# Side-chain swaps in a minibinder for a CheY-like protein

The surface covered by this binder lay on a CheY-like chemotaxis protein from Algoriphagus. A helix presented two neighbouring leucines bordered by glutamates, while an adjacent loop and helix added a serine, an aspartate, a methionine and a tyrosine. Together they formed a hydrophobic patch with an acidic rim. All structures and outcomes here were computed rather than measured, and real binding may differ.

Target sequence: MRKIQILLVEDNEGDILLTTEALEALTVQNEIKVVKTGKDAMEYMAQSGRFSEVQLPDLVLLDINLPIKNGIEVLSMIKSQEKTKNIPVIMLTTSSSKSDREAAEKLNANLFISKPSDMYAYEEIVGVIDQFILNQEEVRS

Starting binder, 71 residues: NSLLVSLARELIRALRRKKSTTARMLAGFVAKKLRRVEGSRGATRREAERQLAELMRKAIPVMREEARRAQ

The two are predicted to dock like this:
């Protein structure tokens, strides 16, 4: 099984650190790339500009509250582009807005997860992500 | 060397004093890596020490940024 490429879209340094530390517990081998704005996420997924040579991710972890272009706009772009529309997107966000959840669901986000408030909840969420990745591999085989 | 362990304990205490949810979760992760160091020997311990030091290095700027925002 090859290393799973994960793109983390998050602008908060604390949340980047917490998320990347928690993801060390994934059982699937992985590499994590981080972008900190919605514009950079869109360019990454379009493989444009300074991202022209990137490998597209197997999974996107996407915060809604991003500067410049928010996460709902990034999700819309990913799902509208033929080369990326089938890449799973998990929303991982502090937003508790019903309208944000509904927008993400309407745009076919694969999961919507509220960022946890303690380390043990983070470990549970990593277990959910791990099972999600493993189930994707099972369907492909 | 016990210096890394002492610094880790000080960082955990500092993080736990903050009212920030982020700081408390970071303290949890630092404490977890410290437990791995304390429960390990030889090459396993040296790798655990490297990982602890790396997390501490990343956590300090985050803690300082939060302190600046509080002012």
């Amino acid at each position: 099984m090859r290393k799973i490429q994960i793109l983390l879209v998050e602008d908060n340094e604390g949340d980047i650190l917490l998320t990347t530390e928690a993801l060390e517990a994934l059982t699937v081998q992985n590499e994590i790339k981080v972008v900190k704005t919605g514009k950079d996420a869109m360019e990454y997924m379009a493989q444009s500009g300074r991202f022209s040579e990137v490998q597209l991710p197997d999974l996107v972890l996407l915060d809604i509250n991003l500067p410049i272009k928010n996460g709902i706009e990034v999700l819309s772009m990913i799902k509208s582009q033929e080369k990326t529309k089938n890449i799973p997107v998990i929303m991982l966000t502090t937003s508790s807005s019903k309208s944000d959840r509904e927008a993400a669901e309407k745009l076919n986000a694969n999961l919507f997860i509220s960022k946890p408030s303690d380390m043990y909840a983070y470990e549970e969420i990593v277990g959910v992500i791990d099972q999600f990745i493993l189930n994707q591999e099972e369907v492909r085989s | 060397n016990s210096l890394l362990v002492s610094l880790a304990r000080e960082l955990i205490r500092a993080l736990r004093r903050k009212k920030s949810t982020t700081a408390r979760m970071l303290a949890g992760f630092v404490a977890k890596k410290l437990r791995r160091v304390e429960g390990s020997r030889g090459a396993t311990r040296r790798e655990a020490e490297r990982q602890l030091a790396e997390l501490m290095r990343k956590a300090i700027p985050v803690m300082r940024e939060e302190a600046r925002r509080a002012q």

The binder's second helix laid Met25, Leu26 and Phe29 around target Leu18, while its third helix brought Leu55 and Lys58 against target Leu17. Each mutant was made from the template, meaning the best design so far, and its swaps were kept only if it improved on that design.

## Methionine 25 to isoleucine, leucine 55 to phenylalanine, glutamate 65 to aspartate

Binder Met25 rested on target Leu18, Ser117, Asp118 and Tyr122, and binder Leu55 on target Leu17 and Glu21. Binder Glu65 had no lasting contact. The mutant was predicted to underperform the template. Ile25 added target Met119 and Phe55 kept the same partners, but binder Thr22 left target Leu18, and binder Val62 shifted from target Glu13 to Leu17. The new shapes may have changed how the helices sat.

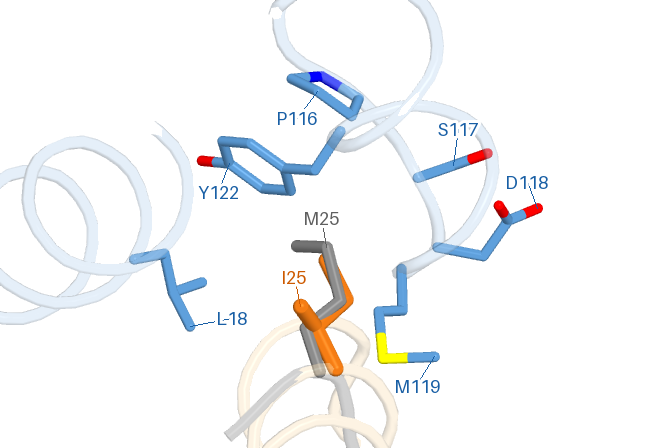
Methionine 25 (gray) to isoleucine (orange), with target residues in blue, including Leu18, Met119 and Tyr122. In every panel, a dashed line is a polar contact in that particular model; a bond that most other predictions lack is treated as absent in the text.

## Lysine 33 to glutamine, glutamate 65 to methionine, arginine 69 to histidine

In the binder, Lys33 formed salt bridges with target Glu21 and Glu24, Glu65 had no regular partner, and Arg69 grazed target Asn12. These swaps were predicted to strongly disfavor binding. No reliable placement of the binder emerged. Removing a positive charge beside two carboxylates was a plausible cause, although that swap was not tested alone.

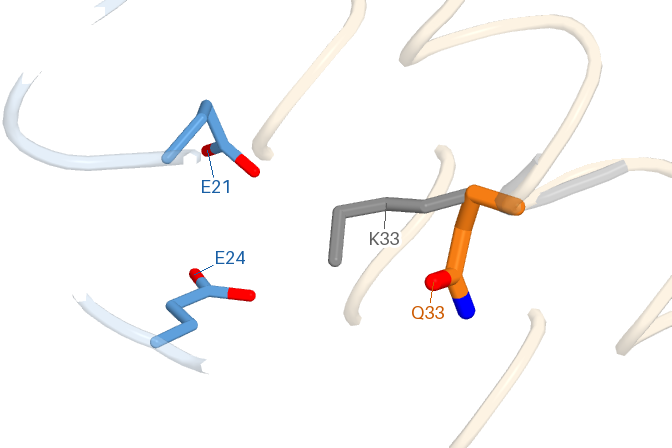
Lysine 33 to glutamine, overlaid on the template's pose beside target Glu21 and Glu24.

## Leucine 26 to alanine, alanine 59 to methionine

Binder Leu26 lay across target Leu17 and Leu18, while binder Ala59 just reached the former. With both swaps in, the mutant ended up a much weaker binder in the prediction. Ala26 only brushed target Leu18, which also lost binder Thr22. Met59 reached target Leu17 and binder Lys58 paired with target Glu21, but these gains apparently could not replace a leucine at the centre.

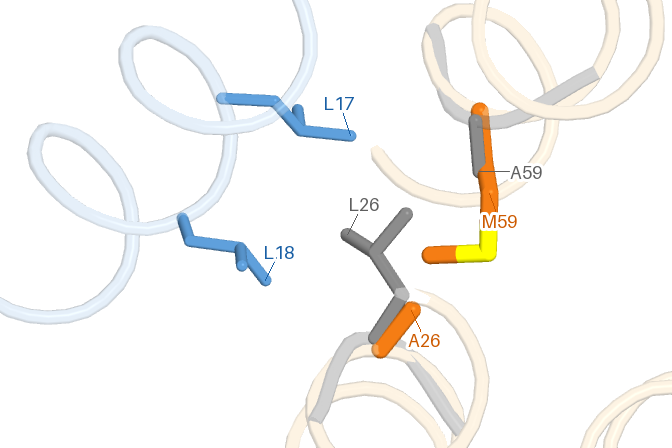
Leucine 26 to alanine and alanine 59 to methionine, with target Leu17 and Leu18.

## Leucine 26 to methionine, glycine 28 to leucine

Binder Leu26 covered both target leucines, and binder Gly28 lightly touched target Met119. Under these swaps, predicted affinity fell sharply. The position of the binder was uncertain, so contacts offered no explanation. Flexible methionine may have fitted less snugly than leucine, or the added bulk at position 28 may have crowded the target.

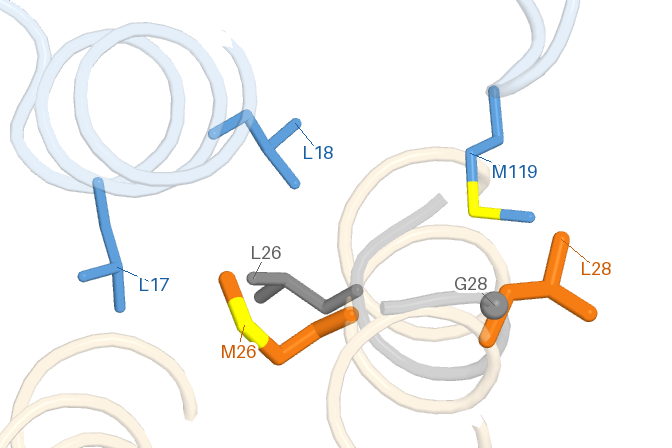
Leucine 26 to methionine and glycine 28 to leucine, near target Leu17, Leu18 and Met119.

## Threonine 21 to phenylalanine, leucine 55 to lysine

Binder Thr21 skimmed target Ser117, and binder Leu55 leaned on target Leu17 and Glu21. The swaps yielded a binder expected to grip far less firmly than the template. No dependable complex was obtained. A large ring near the target loop, or a charge in place of a packing leucine, could each have been costly.

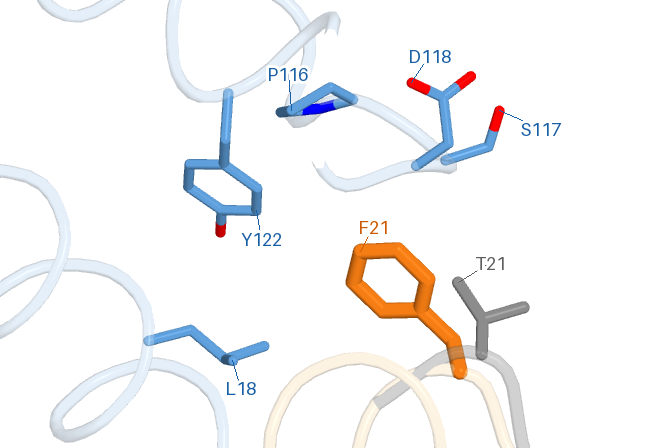
Threonine 21 to phenylalanine, with target Leu18, Pro116, Ser117, Asp118 and Tyr122.

## Methionine 25 to leucine, lysine 33 to arginine, lysine 58 to arginine

On the binder, Met25 sat between target Leu18 and the loop, Lys33 bridged target Glu21 and Glu24, and Lys58 lay against target Leu17. This set was predicted to outperform the template, and all three swaps were carried forward.

Leu25 kept methionine's partners and added target Met119, while Arg58 stayed on target Leu17. Arg33 paired with target Glu21, and binder Arg36 took over target Glu24. A better hydrophobic fit, or a separate arginine for each glutamate, may have helped. Reaching target Met119 was no guarantee, since Ile25 had done so too.

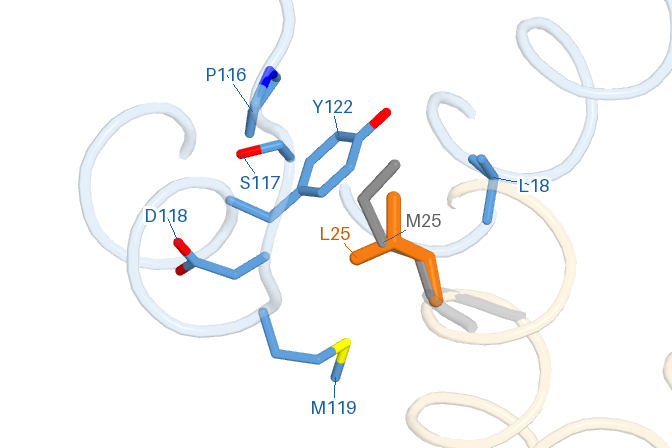
Methionine 25 to leucine, among target Leu18, Ser117, Asp118, Met119 and Tyr122.

## Leucine 25 to alanine, valine 62 to phenylalanine, arginine 69 to tyrosine

Binder Leu25 touched target Leu18, Ser117, Asp118, Met119 and Tyr122. Binder Val62 covered target Glu13 and Gly14, and binder Arg69 grazed target Asn12. Together the swaps were computed to weigh heavily against binding. Ala25 retained only target Leu18 and Asp118, and binder Arg24 lost a hydrogen bond to the backbone of target Ser117. Phe62 found no new partners and Tyr69 held none. An underfilled space at position 25 seemed the likeliest cause.

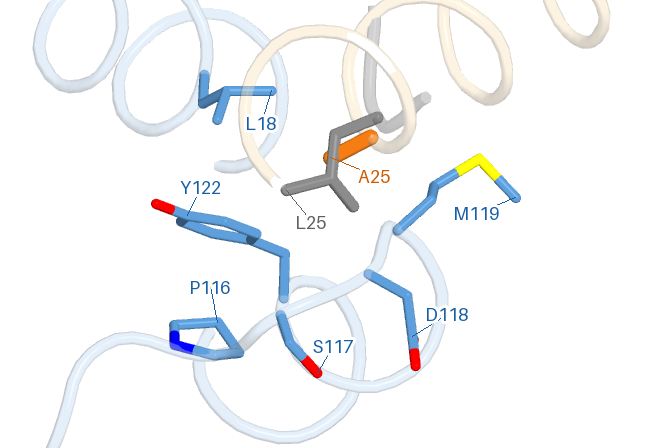
Leucine 25 to alanine, with target Leu18, Ser117, Asp118, Met119 and Tyr122.

## Leucine 25 to glutamine, leucine 26 to serine

These two binder leucines shared target Leu18 and together spanned the patch from target Leu17 to Tyr122. With polar residues swapped in, the design became a far weaker predicted binder. It could not be placed with confidence. Glutamine and serine probably gained too little from this greasy surface to repay the loss of their water.

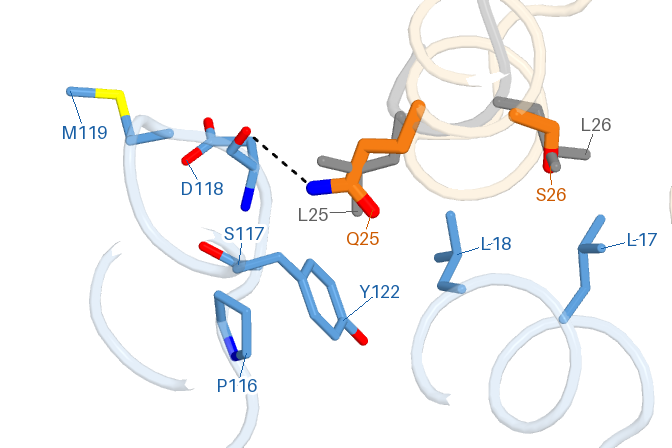
Leucine 25 to glutamine and leucine 26 to serine, near target Leu17, Leu18, Met119 and Tyr122.

## Alanine 59 to methionine, arginine 69 to tryptophan

Binder Ala59 and Arg69 made glancing contact with target Leu17 and Asn12, respectively. Under the larger side chains, modelled affinity went down. Met59 settled on target Leu17, binder Arg58 gained a hydrogen bond to target Thr20, and Trp69 found no stable partner. These contacts did not explain the decline, but they showed that touching more of the target need not improve a design.

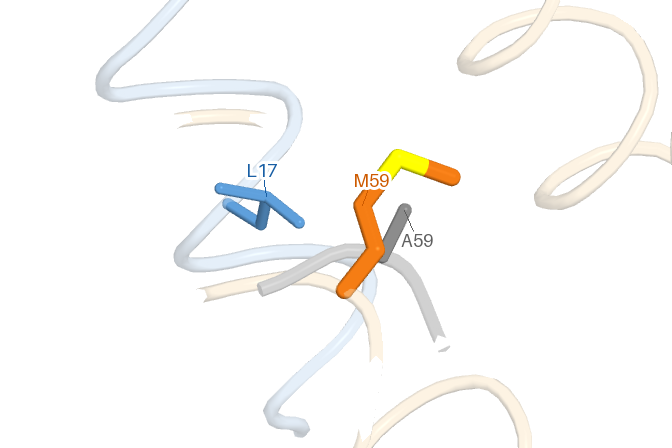
Alanine 59 to methionine, beside target Leu17.

## Lysine 19 to proline, alanine 59 to serine

Lys19 lay in a binder loop with no persistent target contact, and binder Ala59 was at the fringe of target Leu17. The pair yielded a binder predicted to grip more firmly, and it became the template. Contacts were essentially unchanged and gave no reason for the gain. Proline restricts the backbone and may have steadied the loop before the second helix, although its effect could not be separated from serine's.

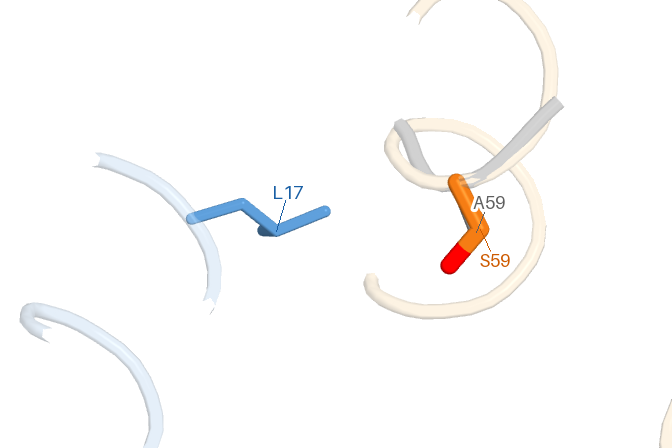
Alanine 59 to serine, beside target Leu17.

## Arginine 24 to tyrosine, lysine 32 to asparagine, arginine 58 to lysine

In the template, Arg24 donated a hydrogen bond to the backbone of target Ser117, Lys32 had no consistent partner, and Arg58 rested on target Leu17. The mutant fell short of the template in the prediction. Tyr24 made no lasting contact, Asn32 brushed target Met119, and Lys58 stayed on target Leu17. Binder Arg36 also lost target Glu24. The missing polar links may have outweighed new packing by binder Thr22.

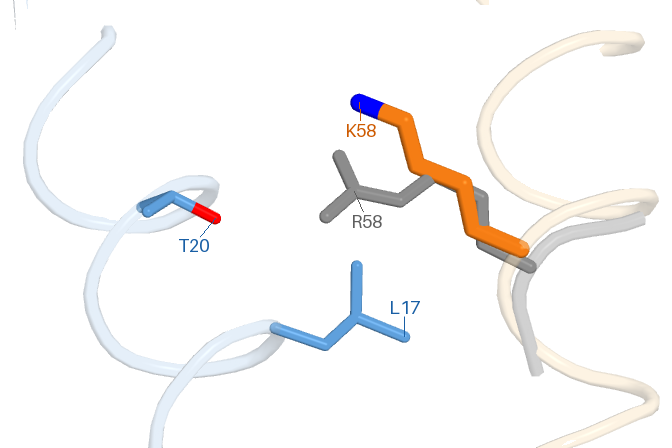
Arginine 58 to lysine, with target Leu17 and Thr20.

## Glycine 28 to valine, arginine 58 to asparagine

Binder Gly28 scarcely met target Met119, while binder Arg58 lay along target Leu17. These swaps within the binding region were predicted to disfavor binding. Val28 pressed on target Met119 and Asn58 kept target Leu17, but binder Leu25 lost target Ser117 and binder Phe29 lost target Tyr122. Valine may have acted as a wedge, gaining a contact at its neighbours' expense.

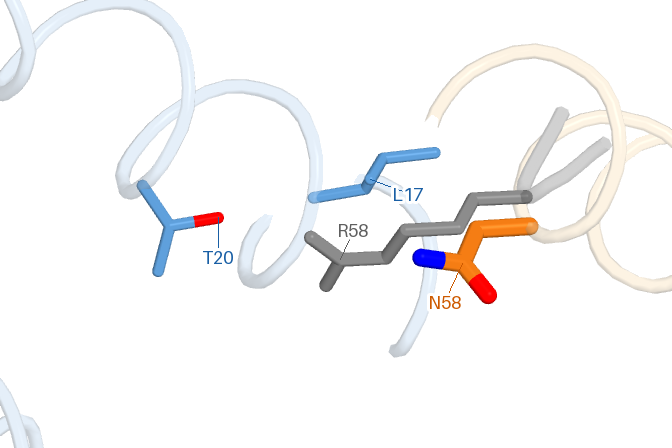
Arginine 58 to asparagine, with target Leu17 and Thr20.

## Arginine 13 to proline, arginine 17 to alanine

Both arginines belonged to the binder's first helix, and neither held on to the target. With these swaps in, the mutant was expected to bind about as well as the template, which was retained. The new residues also stayed clear of the target, though binder Thr22 gained contact with target Leu18. Distance from the interface probably explained the tolerance, even for helix-disrupting proline.

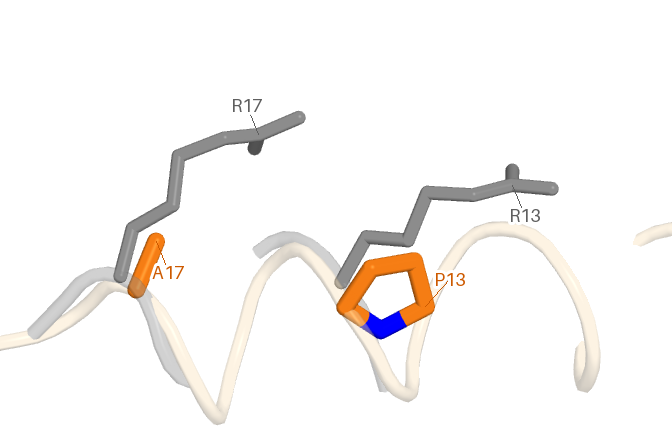
Arginine 13 to proline and arginine 17 to alanine, with no target residue near enough to draw.

## Leucine 55 to methionine, arginine 58 to asparagine

Binder Leu55 and Arg58 both touched target Leu17, and Leu55 also met target Glu21. Under this pair, computed affinity dropped steeply. Both new residues kept the same partners, leaving the loss unexplained by contacts. Asparagine 58 had now appeared in two poorer mutants, suggesting that length or positive charge mattered there, though it was never tried alone.

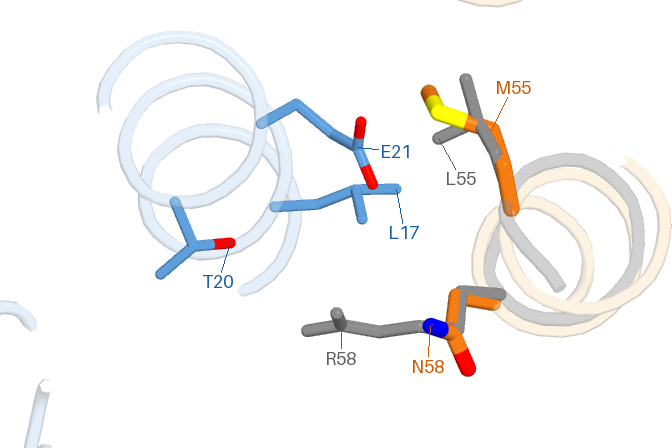
Leucine 55 to methionine and arginine 58 to asparagine, near target Leu17, Thr20 and Glu21.

## Leucine 25 to tyrosine, valine 62 to serine

Binder Leu25 occupied the space bounded by target Leu18, Tyr122 and the loop, while binder Val62 covered target Glu13 and Gly14. The swaps gave a binder with a much looser predicted grip. Its arrangement on the target was unresolved. Tyrosine may have been too large for the first site, and serine too small and polar for the second.

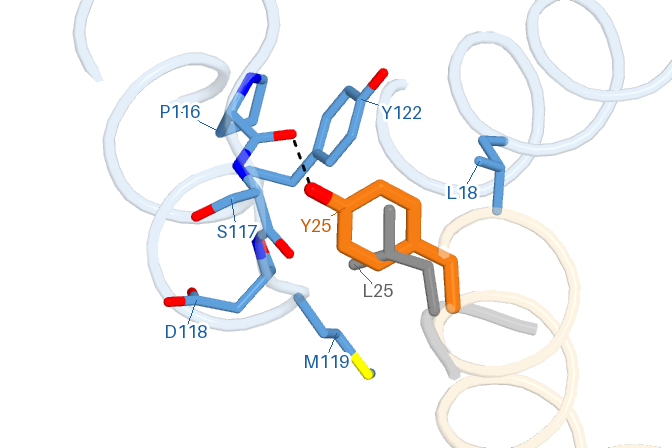
Leucine 25 to tyrosine, with target Leu18, Ser117, Asp118, Met119 and Tyr122.

## Arginine 24 to lysine, arginine 33 to glutamate

Binder Arg24 was hydrogen-bonded to the backbone of target Ser117, and binder Arg33 paired with target Glu21. This set was predicted to underperform the template by a wide margin. No trustworthy binding geometry was found. Glutamate 33 would face the acidic rim, making repulsion a likely contributor, in keeping with the earlier loss when this position was neutral.

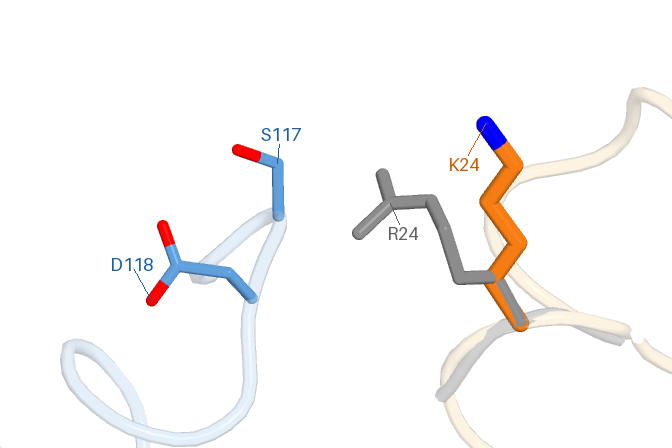
Arginine 24 to lysine, overlaid on the template's pose beside target Ser117 and Asp118.

## Arginine 58 to lysine, proline 61 to alanine

Binder Arg58 rested on target Leu17, while Pro61, also in the binder's third helix, had no sustained target contact. The swaps were predicted to favor binding, and both were kept. Lys58 remained on target Leu17 and Ala61 gained no partner, so contacts did not account for the improvement. Alanine restores a backbone hydrogen-bond donor and may have regularized the helix. Lysine's share was unclear, since it had also appeared in a poorer mutant.

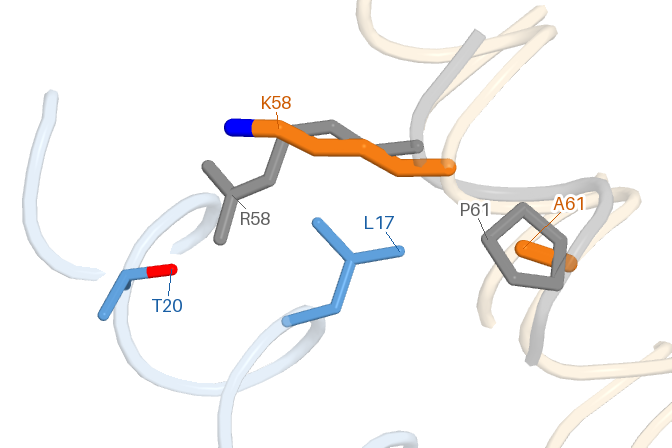
Arginine 58 to lysine and proline 61 to alanine, with target Leu17 and Thr20.

## The swaps carried forward

This last mutant was the best design overall. It was predicted to bind far better than the starting design, with a confidently modelled interface. It carried lysine 19 to proline, methionine 25 to leucine, lysine 33 to arginine, alanine 59 to serine and proline 61 to alanine, while position 58 had returned to lysine.

Final binder: NSLLVSLARELIRALRRKPSTTARLLAGFVAKRLRRVEGSRGATRREAERQLAELMRKSIAVMREEARRAQ

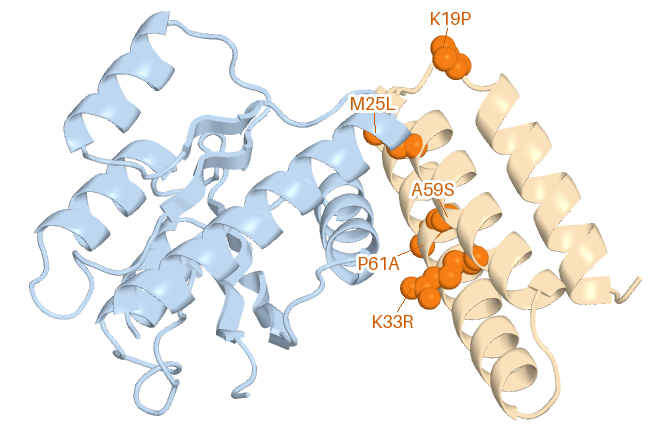
The final complex, with the target pale blue, the binder pale orange and side chains that differ from the start as orange spheres.

## What the target asked of a binder

The predictions favored a closely fitted hydrophobic centre. Binder Leu25, Leu26 and Phe29 surrounded target Leu18, with Leu25 and Phe29 extending to target Met119 and Tyr122. Binder Leu55 and Val62 joined Leu26 around target Leu17. Phe29 was never swapped, so its importance was inferred from contacts alone.

At the rim, they favored positive side chains, with binder Arg33 and Arg36 facing target Glu21 and Glu24. Lysine or arginine suited binder position 58, and arginine suited position 24 near the target loop. Proline at loop position 19 and alanine at helical position 61 each accompanied a gain, perhaps by supporting the binder's shape.

The predictions disfavored mutants with small or polar residues at binder positions 25 and 26, tyrosine at 25, no positive charge at 33 or 58, added bulk at 28, methionine at 59, or any of the tested replacements for Leu26, Leu55 and Val62. Because every swap came with others, these preferences were patterns across mutants and not isolated effects.